# Side chains at the interface of a minibinder and a Stage 0 sporulation protein A homolog

The target is the Stage 0 sporulation protein A homolog from Eubacteriales.

Target sequence: MRGKLRMKVVIIDSYYLVRQGLKGLLSEDKDIEIAGEGSNIKEGLKLILEKRPDIAIVDLKLGQESGLEIVKEIKNNMIDCKLIILTTTSDYRDFRAAEQLGVEGYILKDALPEEIIYAIKIVNAGRKFYDANLMASAMRLDKRGLPSDDPVQNLTEREFEVLGALGNGYNNSEIANKLFITEYTVKKHIRQVLNKLNLYDRTQAAIYASNHGVVG

Starting binder sequence: MKRIKDMTLKELRKLFNYGFWDFVIEFAADNADLTEEDQKDLVKAQNLVLRVIDRYKERQEKAKQ

Computed backbone of the complex, before any changes:
Amino acid sequence: MRGKLRMKVVIIDSYYLVRQGLKGLLSEDKDIEIAGEGSNIKEGLKLILEKRPDIAIVDLKLGQESGLEIVKEIKNNMIDCKLIILTTTSDYRDFRAAEQLGVEGYILKDALPEEIIYAIKIVNAGRKFYDANLMASAMRLDKRGLPSDDPVQNLTEREFEVLGALGNGYNNSEIANKLFITEYTVKKHIRQVLNKLNLYDRTQAAIYASNHGVVG
Amino acid sequence: MKRIKDMTLKELRKLFNYGFWDFVIEFAADNADLTEEDQKDLVKAQNLVLRVIDRYKERQEKAKQ
């Protein structure tokens, strides 16, 4: 135990730019060592078995395959490696499947960088870290077997936070500062909110948030 | 906001790497048509910026002697 100061992390994501960006994100934390990277299920499984990392960060979409196959193999074979899904997908059914397989973390890529790093450290300490909105949606599904028909359930945690901030009257700069993201990213989240809620402009999103009691 | 000259090397590298990650997730979220070559060039640019940051802070530290 003494003398092990860095946790070993591997990254499994089909997109080279994402793997290198994540390495950069994690590189300034002295407690994290990137032990390797892979781009598909076969490479990921081989990497985990060979490097014996403390944590594997696994994208849900690995090309046309699912990162859940790595989770199944690791859990079925009782391999001592904690698993964190890091993905762009906000589908609560994917979260539910991952949770039922026993993943220790489930995080969206647009989470705050600090949250991603915190989740890695919490999971390494033996706890679980799940996106709060996806967890709430999964709990509602468990009670009824089906999701709510409210389209707001399809928003990512970030999109939901942006919607709430719009309802409170924050401008893009204020949202960006509050969420520790760029104004460009705020604009993109607004666009996704408009698309997912079938709204045509920012004003409609703000009115929607206010009328539906969404507070950010 | 802390001025760049008052940031440590670690703080300045962190500032850039956080911004770069935000940039990266925009491409990943759109499933952008970046070729493998495009992606490699963006990573090279990332490394060049970090190298400039390192040299800048090294020069700043030597000037304090």

All structures and effects on binding described here are predicted by computation, and none has been measured in a laboratory.

## The contacts around target Glu28

The first mutant, K14E, reverses the charge of binder Lys14, which only grazes target Glu28. It ranks lower than the parent sequence, the best design so far, and is dropped. Glu14 packs against target Glu28, and the closeness of two negative charges probably outweighs a new salt bridge between binder Asp22 and target Lys188.

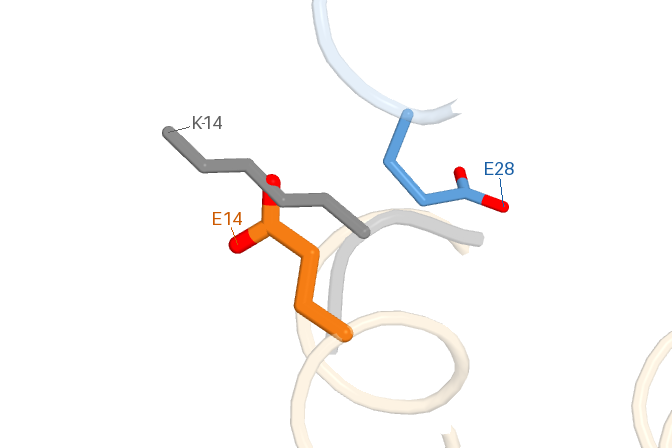
K14E is shown beside target Glu28, with the old side chain in gray, the new one in orange and the target residue in blue. Throughout, dashed lines are the polar contacts of just the one model drawn; a bond that most other predictions lack is treated as absent in the text.

Next come R13P and Q46E. Binder Arg13 forms a salt bridge with target Glu28, while binder Gln46 brushes target Gln20 and Gly24. Predicted affinity decreases sharply, and the binder cannot be placed reliably. Proline removes the positive charge and probably distorts the first helix, although Glu46 may share the blame.

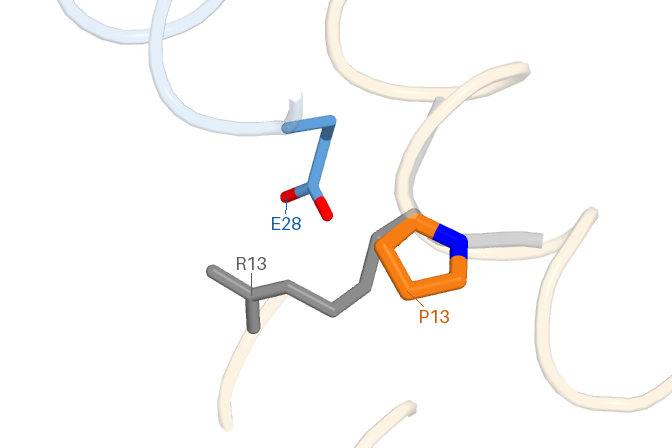
R13P is shown near target Glu28, with the mutant laid onto the parent's pose.

## The surface around target Leu17

F20M and E26R change binder Phe20, which rests on target Leu17 and Gly21, and binder Glu26, which touches target Tyr184 and hydrogen-bonds to Thr185. The pair is predicted to impair binding. Neither new side chain keeps a consistent contact. Losing the aromatic ring's packing is a plausible cause, but its effect cannot be separated from that of the charge reversal.

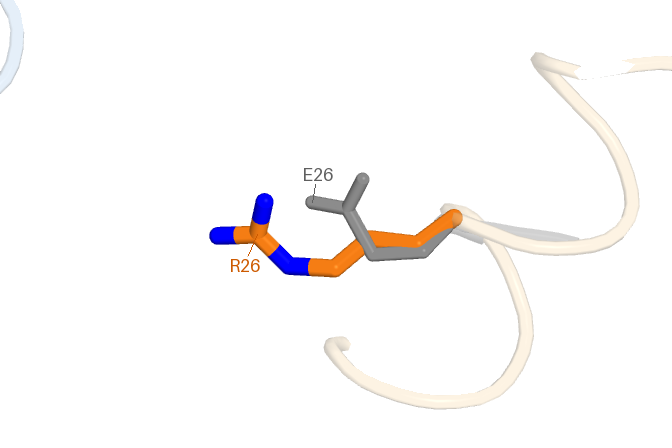
E26R is shown with the old binder laid onto the new pose and no target residue close enough to draw.

I25M is paired with Q39L. Binder Ile25 lies against target Lys109 and Asp110. Gln39, on the binder's second helix, packs against target Tyr15 and Leu17 and hydrogen-bonds to the backbone of Tyr16 and Leu17. This mutant comes out far behind in the prediction, with no dependable bound arrangement. A leucine side chain cannot make those hydrogen bonds, which may explain the loss, though the flexible Met25 could contribute.

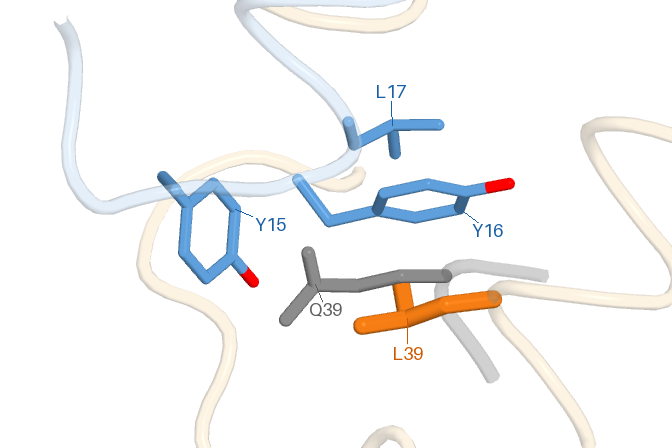
Q39L is shown with target Tyr15, Tyr16 and Leu17.

V24I adds one carbon to binder Val24, which sits on target Leu17 and Val18. The mutation is predicted to be neutral, so valine stays. Ile24 retains only the contact with target Leu17, suggesting that the extra bulk finds no useful space to fill.

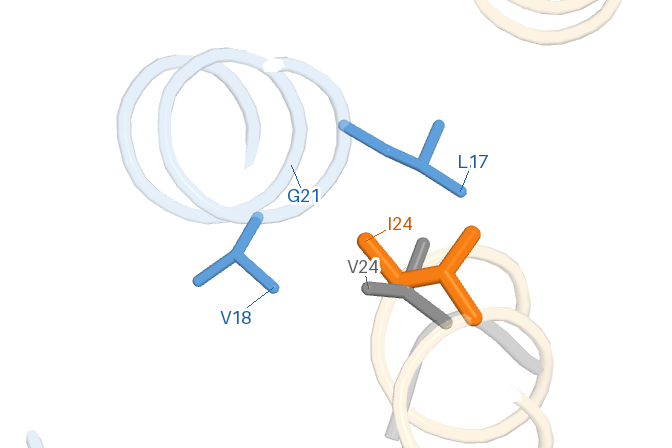
V24I is shown with target Leu17, Val18 and Gly21, with the old binder laid onto the new pose.

## The face around target Gly21 and Gly24, and its flanks

N17Q and W21L alter residues one helical turn apart. Binder Asn17 hydrogen-bonds to target Glu28 and the backbone of Gly24. Binder Trp21 nestles among target Val18, Gly21, Leu22, Leu25, Leu86, Lys109 and Ile116, and hydrogen-bonds to the Lys109 backbone. Together the mutations are predicted to be strongly deleterious, and the binder's position becomes uncertain. Leucine is probably too small for this pocket and lacks the indole NH, but Gln17 may also matter.

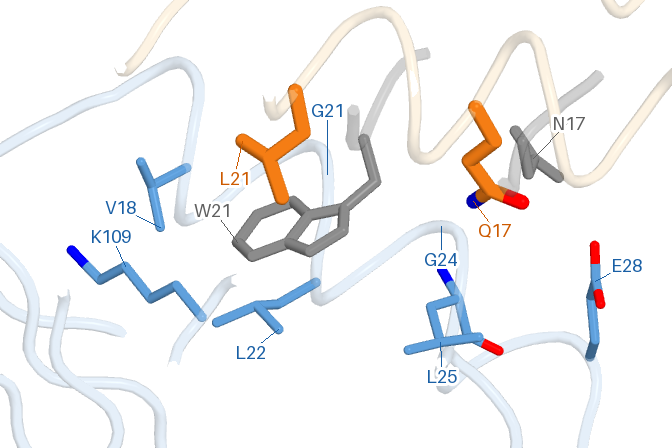
W21L and N17Q are shown with target Val18, Gly21, Leu22, Gly24, Leu25, Glu28 and Lys109.

W21E changes only the binder tryptophan in that pocket. The mutant ranks far lower, and no trustworthy complex emerges. Here the loss belongs to position 21 alone. Burying a carboxylate among hydrophobic side chains is likely to be costly, and charged glutamate cannot donate a hydrogen bond to the target backbone.

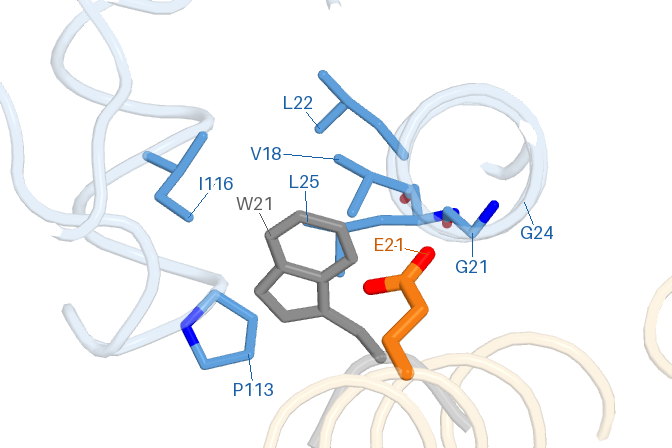
W21E is laid onto the parent's pose among target Val18, Gly21, Leu22, Gly24, Leu25, Pro113 and Ile116.

N17H and E26M replace two of the binder's hydrogen-bonding residues: Asn17, bonded to target Gly24 and Glu28, and Glu26, bonded to target Thr185. Predicted affinity is about unchanged, and neither mutation is kept. His17 lies against target Gly24 and Glu28 without hydrogen bonds, while Met26 finds no lasting partner. The original bonds may be worth little because water competes for them.

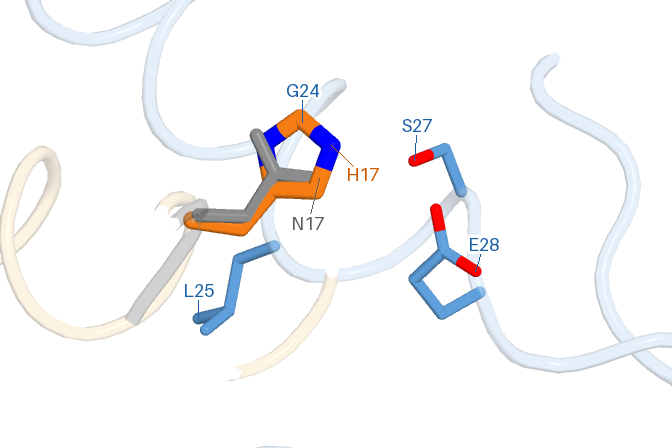
N17H is shown with target Gly24, Leu25, Ser27 and Glu28.

E26M then appears alone, removing the binder carboxylate beside target Tyr184 and Thr185. It ranks level with the parent sequence and is not retained. Met26 again lacks a steady contact, while binder Gln39 gains packing on target Tyr16. The Glu26 contacts thus seem dispensable, so the earlier loss with F20M and E26R more likely reflects removing phenylalanine or introducing arginine.

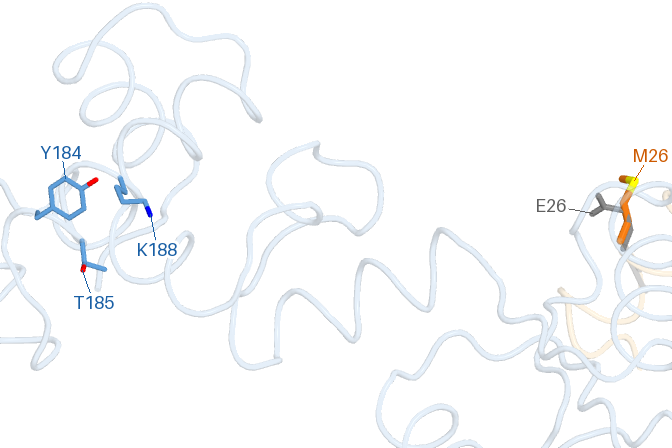
E26M is shown with target Tyr184, Thr185 and Lys188.

Y18L shortens binder Tyr18, which spans target Leu25, Pro113 and Glu114. Predicted affinity decreases. Leu18 still meets target Leu25 and Pro113 but no longer Glu114, and added packing between binder Gln39 and target Tyr16 does not compensate. The branched leucine may lack the reach to cover this patch.

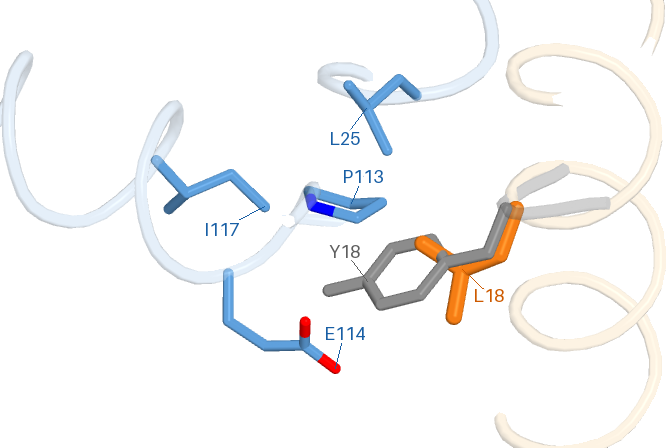
Y18L is shown with target Leu25, Pro113, Glu114 and Ile117.

N17Y and A28L enlarge binder Asn17, beside target Gly24 and Glu28, and binder Ala28, which touches target Tyr15. The mutant comes out about even in the prediction and is set aside. Tyr17 packs against the same partners without hydrogen bonds, and Leu28 reaches target Val18 and Thr88 as well as Tyr15. However, binder Arg13, Phe20 and Val24 lose packing on target Glu28, Gly21 and Val18, respectively. The added bulk may shift the helix, trading old contacts for new ones.

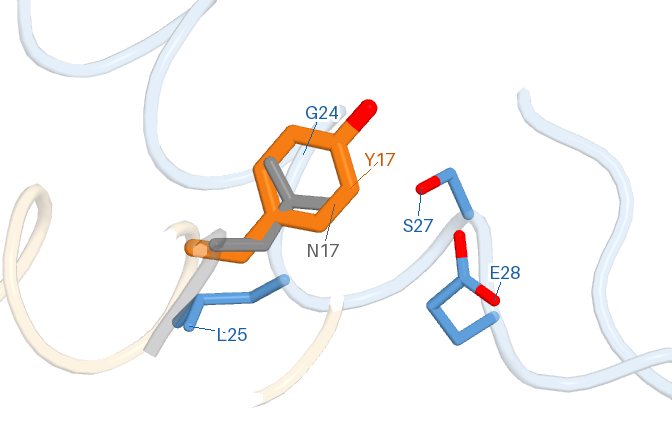
N17Y is shown with target Gly24, Leu25, Ser27 and Glu28.

W21Q and E26I replace the binder's pocket-filling Trp21 and its Glu26, next to target Tyr184 and Thr185. They are predicted to impair binding severely, leaving no reliable placement. Since position 26 tolerates methionine, the tryptophan's removal is the likelier cause. Glutamine can donate a hydrogen bond but offers none of the indole's broad hydrophobic face.

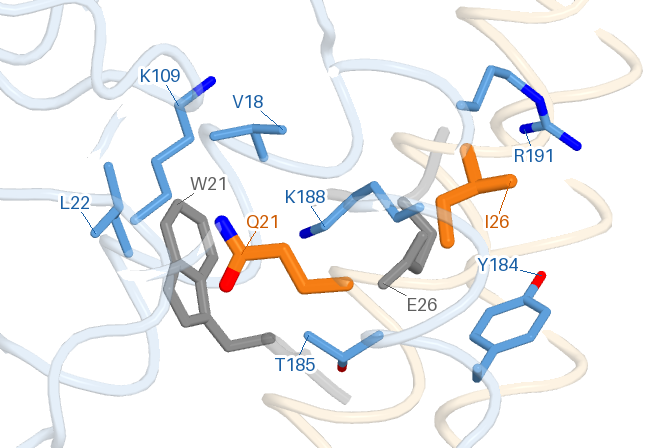
W21Q and E26I are shown with target Val18, Leu22, Lys109, Tyr184, Thr185, Lys188 and Arg191.

Y18M comes with L34M. Binder Tyr18 covers target Leu25, Pro113 and Glu114, and Leu34, in a binder loop, skims target Tyr15 and Leu17. The combination is predicted to be neutral, so the starting design remains the parent sequence. Met18 keeps all of tyrosine's partners, and Met34 settles against target Leu17. Compared with Y18L, this suggests that reach matters more than aromaticity, unless Met34 is masking a loss.

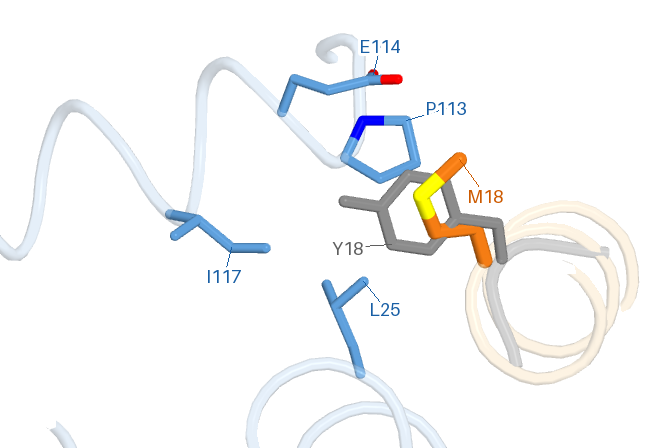
Y18M is shown with target Leu25, Pro113, Glu114 and Ile117.

## The edges near target Thr88 and Glu28

I25V trims binder Ile25, against target Lys109 and Asp110, while A28V enlarges binder Ala28, against target Tyr15. This mutant ranks higher and becomes the parent sequence. Val25 preserves the isoleucine's contacts, and Val28 touches target Thr88 as well as Tyr15, with no packing lost elsewhere. A modest increase in size at position 28 may fill a gap without crowding, but neither mutation is tested alone.

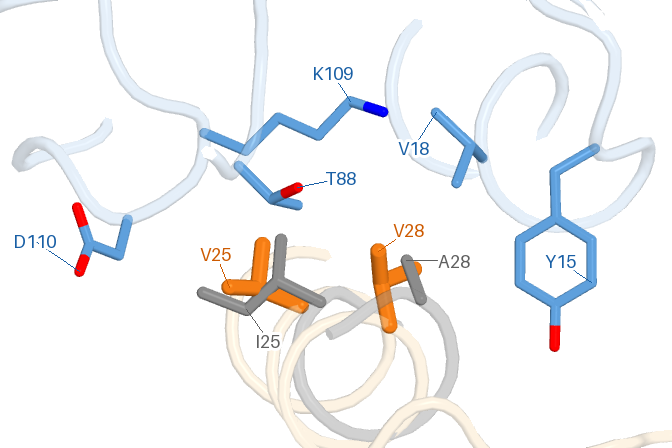
I25V and A28V are shown with target Tyr15, Val18, Thr88, Lys109 and Asp110.

On this background, K10Y and R13N remove two positive charges: binder Lys10 lightly touches target Glu28, and binder Arg13 forms the salt bridge to it. Predicted affinity hardly moves, and the parent sequence stands. Tyr10 and Asn13 both pack against target Glu28. The salt bridge appears replaceable, so its loss alone probably does not explain the result for R13P with Q46E.

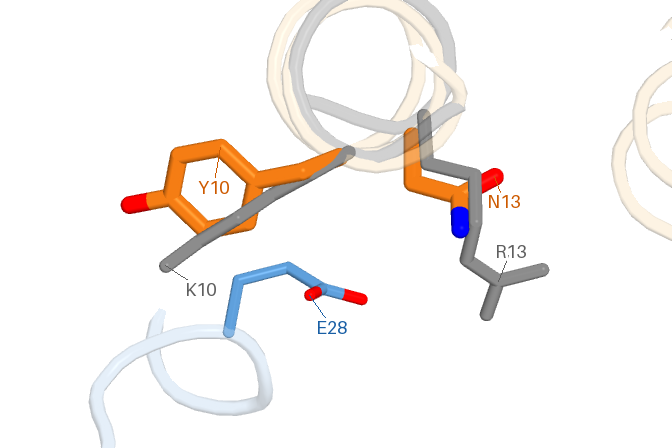
R13N and K10Y are shown with target Glu28, with the old binder laid onto the new pose.

A29L lengthens binder Ala29, which has no consistent contact with the target. The mutation is predicted to improve binding and is carried forward. Leu29 packs against target Thr88. Leucine suits a helix, and its longer nonpolar side chain probably covers target surface that alanine cannot reach.

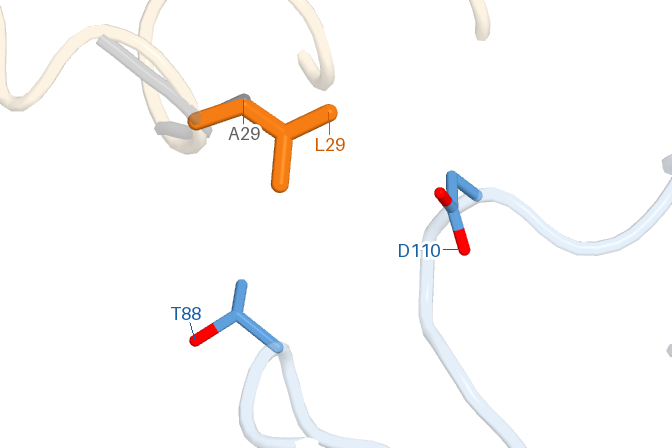
A29L is shown with target Thr88 and Asp110.

## The whole interface

The best design carries I25V, A28V and A29L. It ranks far higher than the starting sequence, and its interface is predicted with confidence.

Final binder sequence: MKRIKDMTLKELRKLFNYGFWDFVVEFVLDNADLTEEDQKDLVKAQNLVLRVIDRYKERQEKAKQ

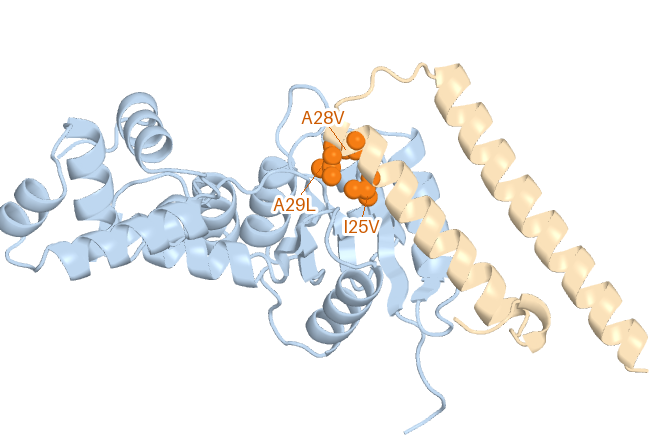
The final complex is shown with the target in pale blue, the binder in pale orange and the side chains changed by I25V, A28V and A29L as orange spheres.

The predictions favor a binder helix anchored by Trp21, whose large ring fills the target's hydrophobic pocket and hydrogen-bonds to the backbone of target Lys109. Binder position 18 appears to need a long side chain, tyrosine or perhaps methionine, that reaches target Glu114. Binder Phe20, Val24 and Leu42 supply nonpolar packing around target Leu17, whose backbone hydrogen-bonds to binder Gln39. Keeping Phe20 and Gln39 looks prudent, although the evidence for each comes from a double mutant.

Near the end of the binder's first helix, the predictions favor moderate hydrophobic side chains: Val25 against target Lys109 and Asp110, Val28 against target Tyr15, and Leu29, which takes over the contact with target Thr88. The polar contacts of binder positions 13, 17 and 26 appear more open to substitution.

The predictions disfavor a smaller or polar residue in place of binder Trp21, leucine at position 18, and glutamate at position 14 facing target Glu28. Proline within the first helix is probably also best avoided, and extra bulk seems to help only where it reaches new target surface without loosening the central packing.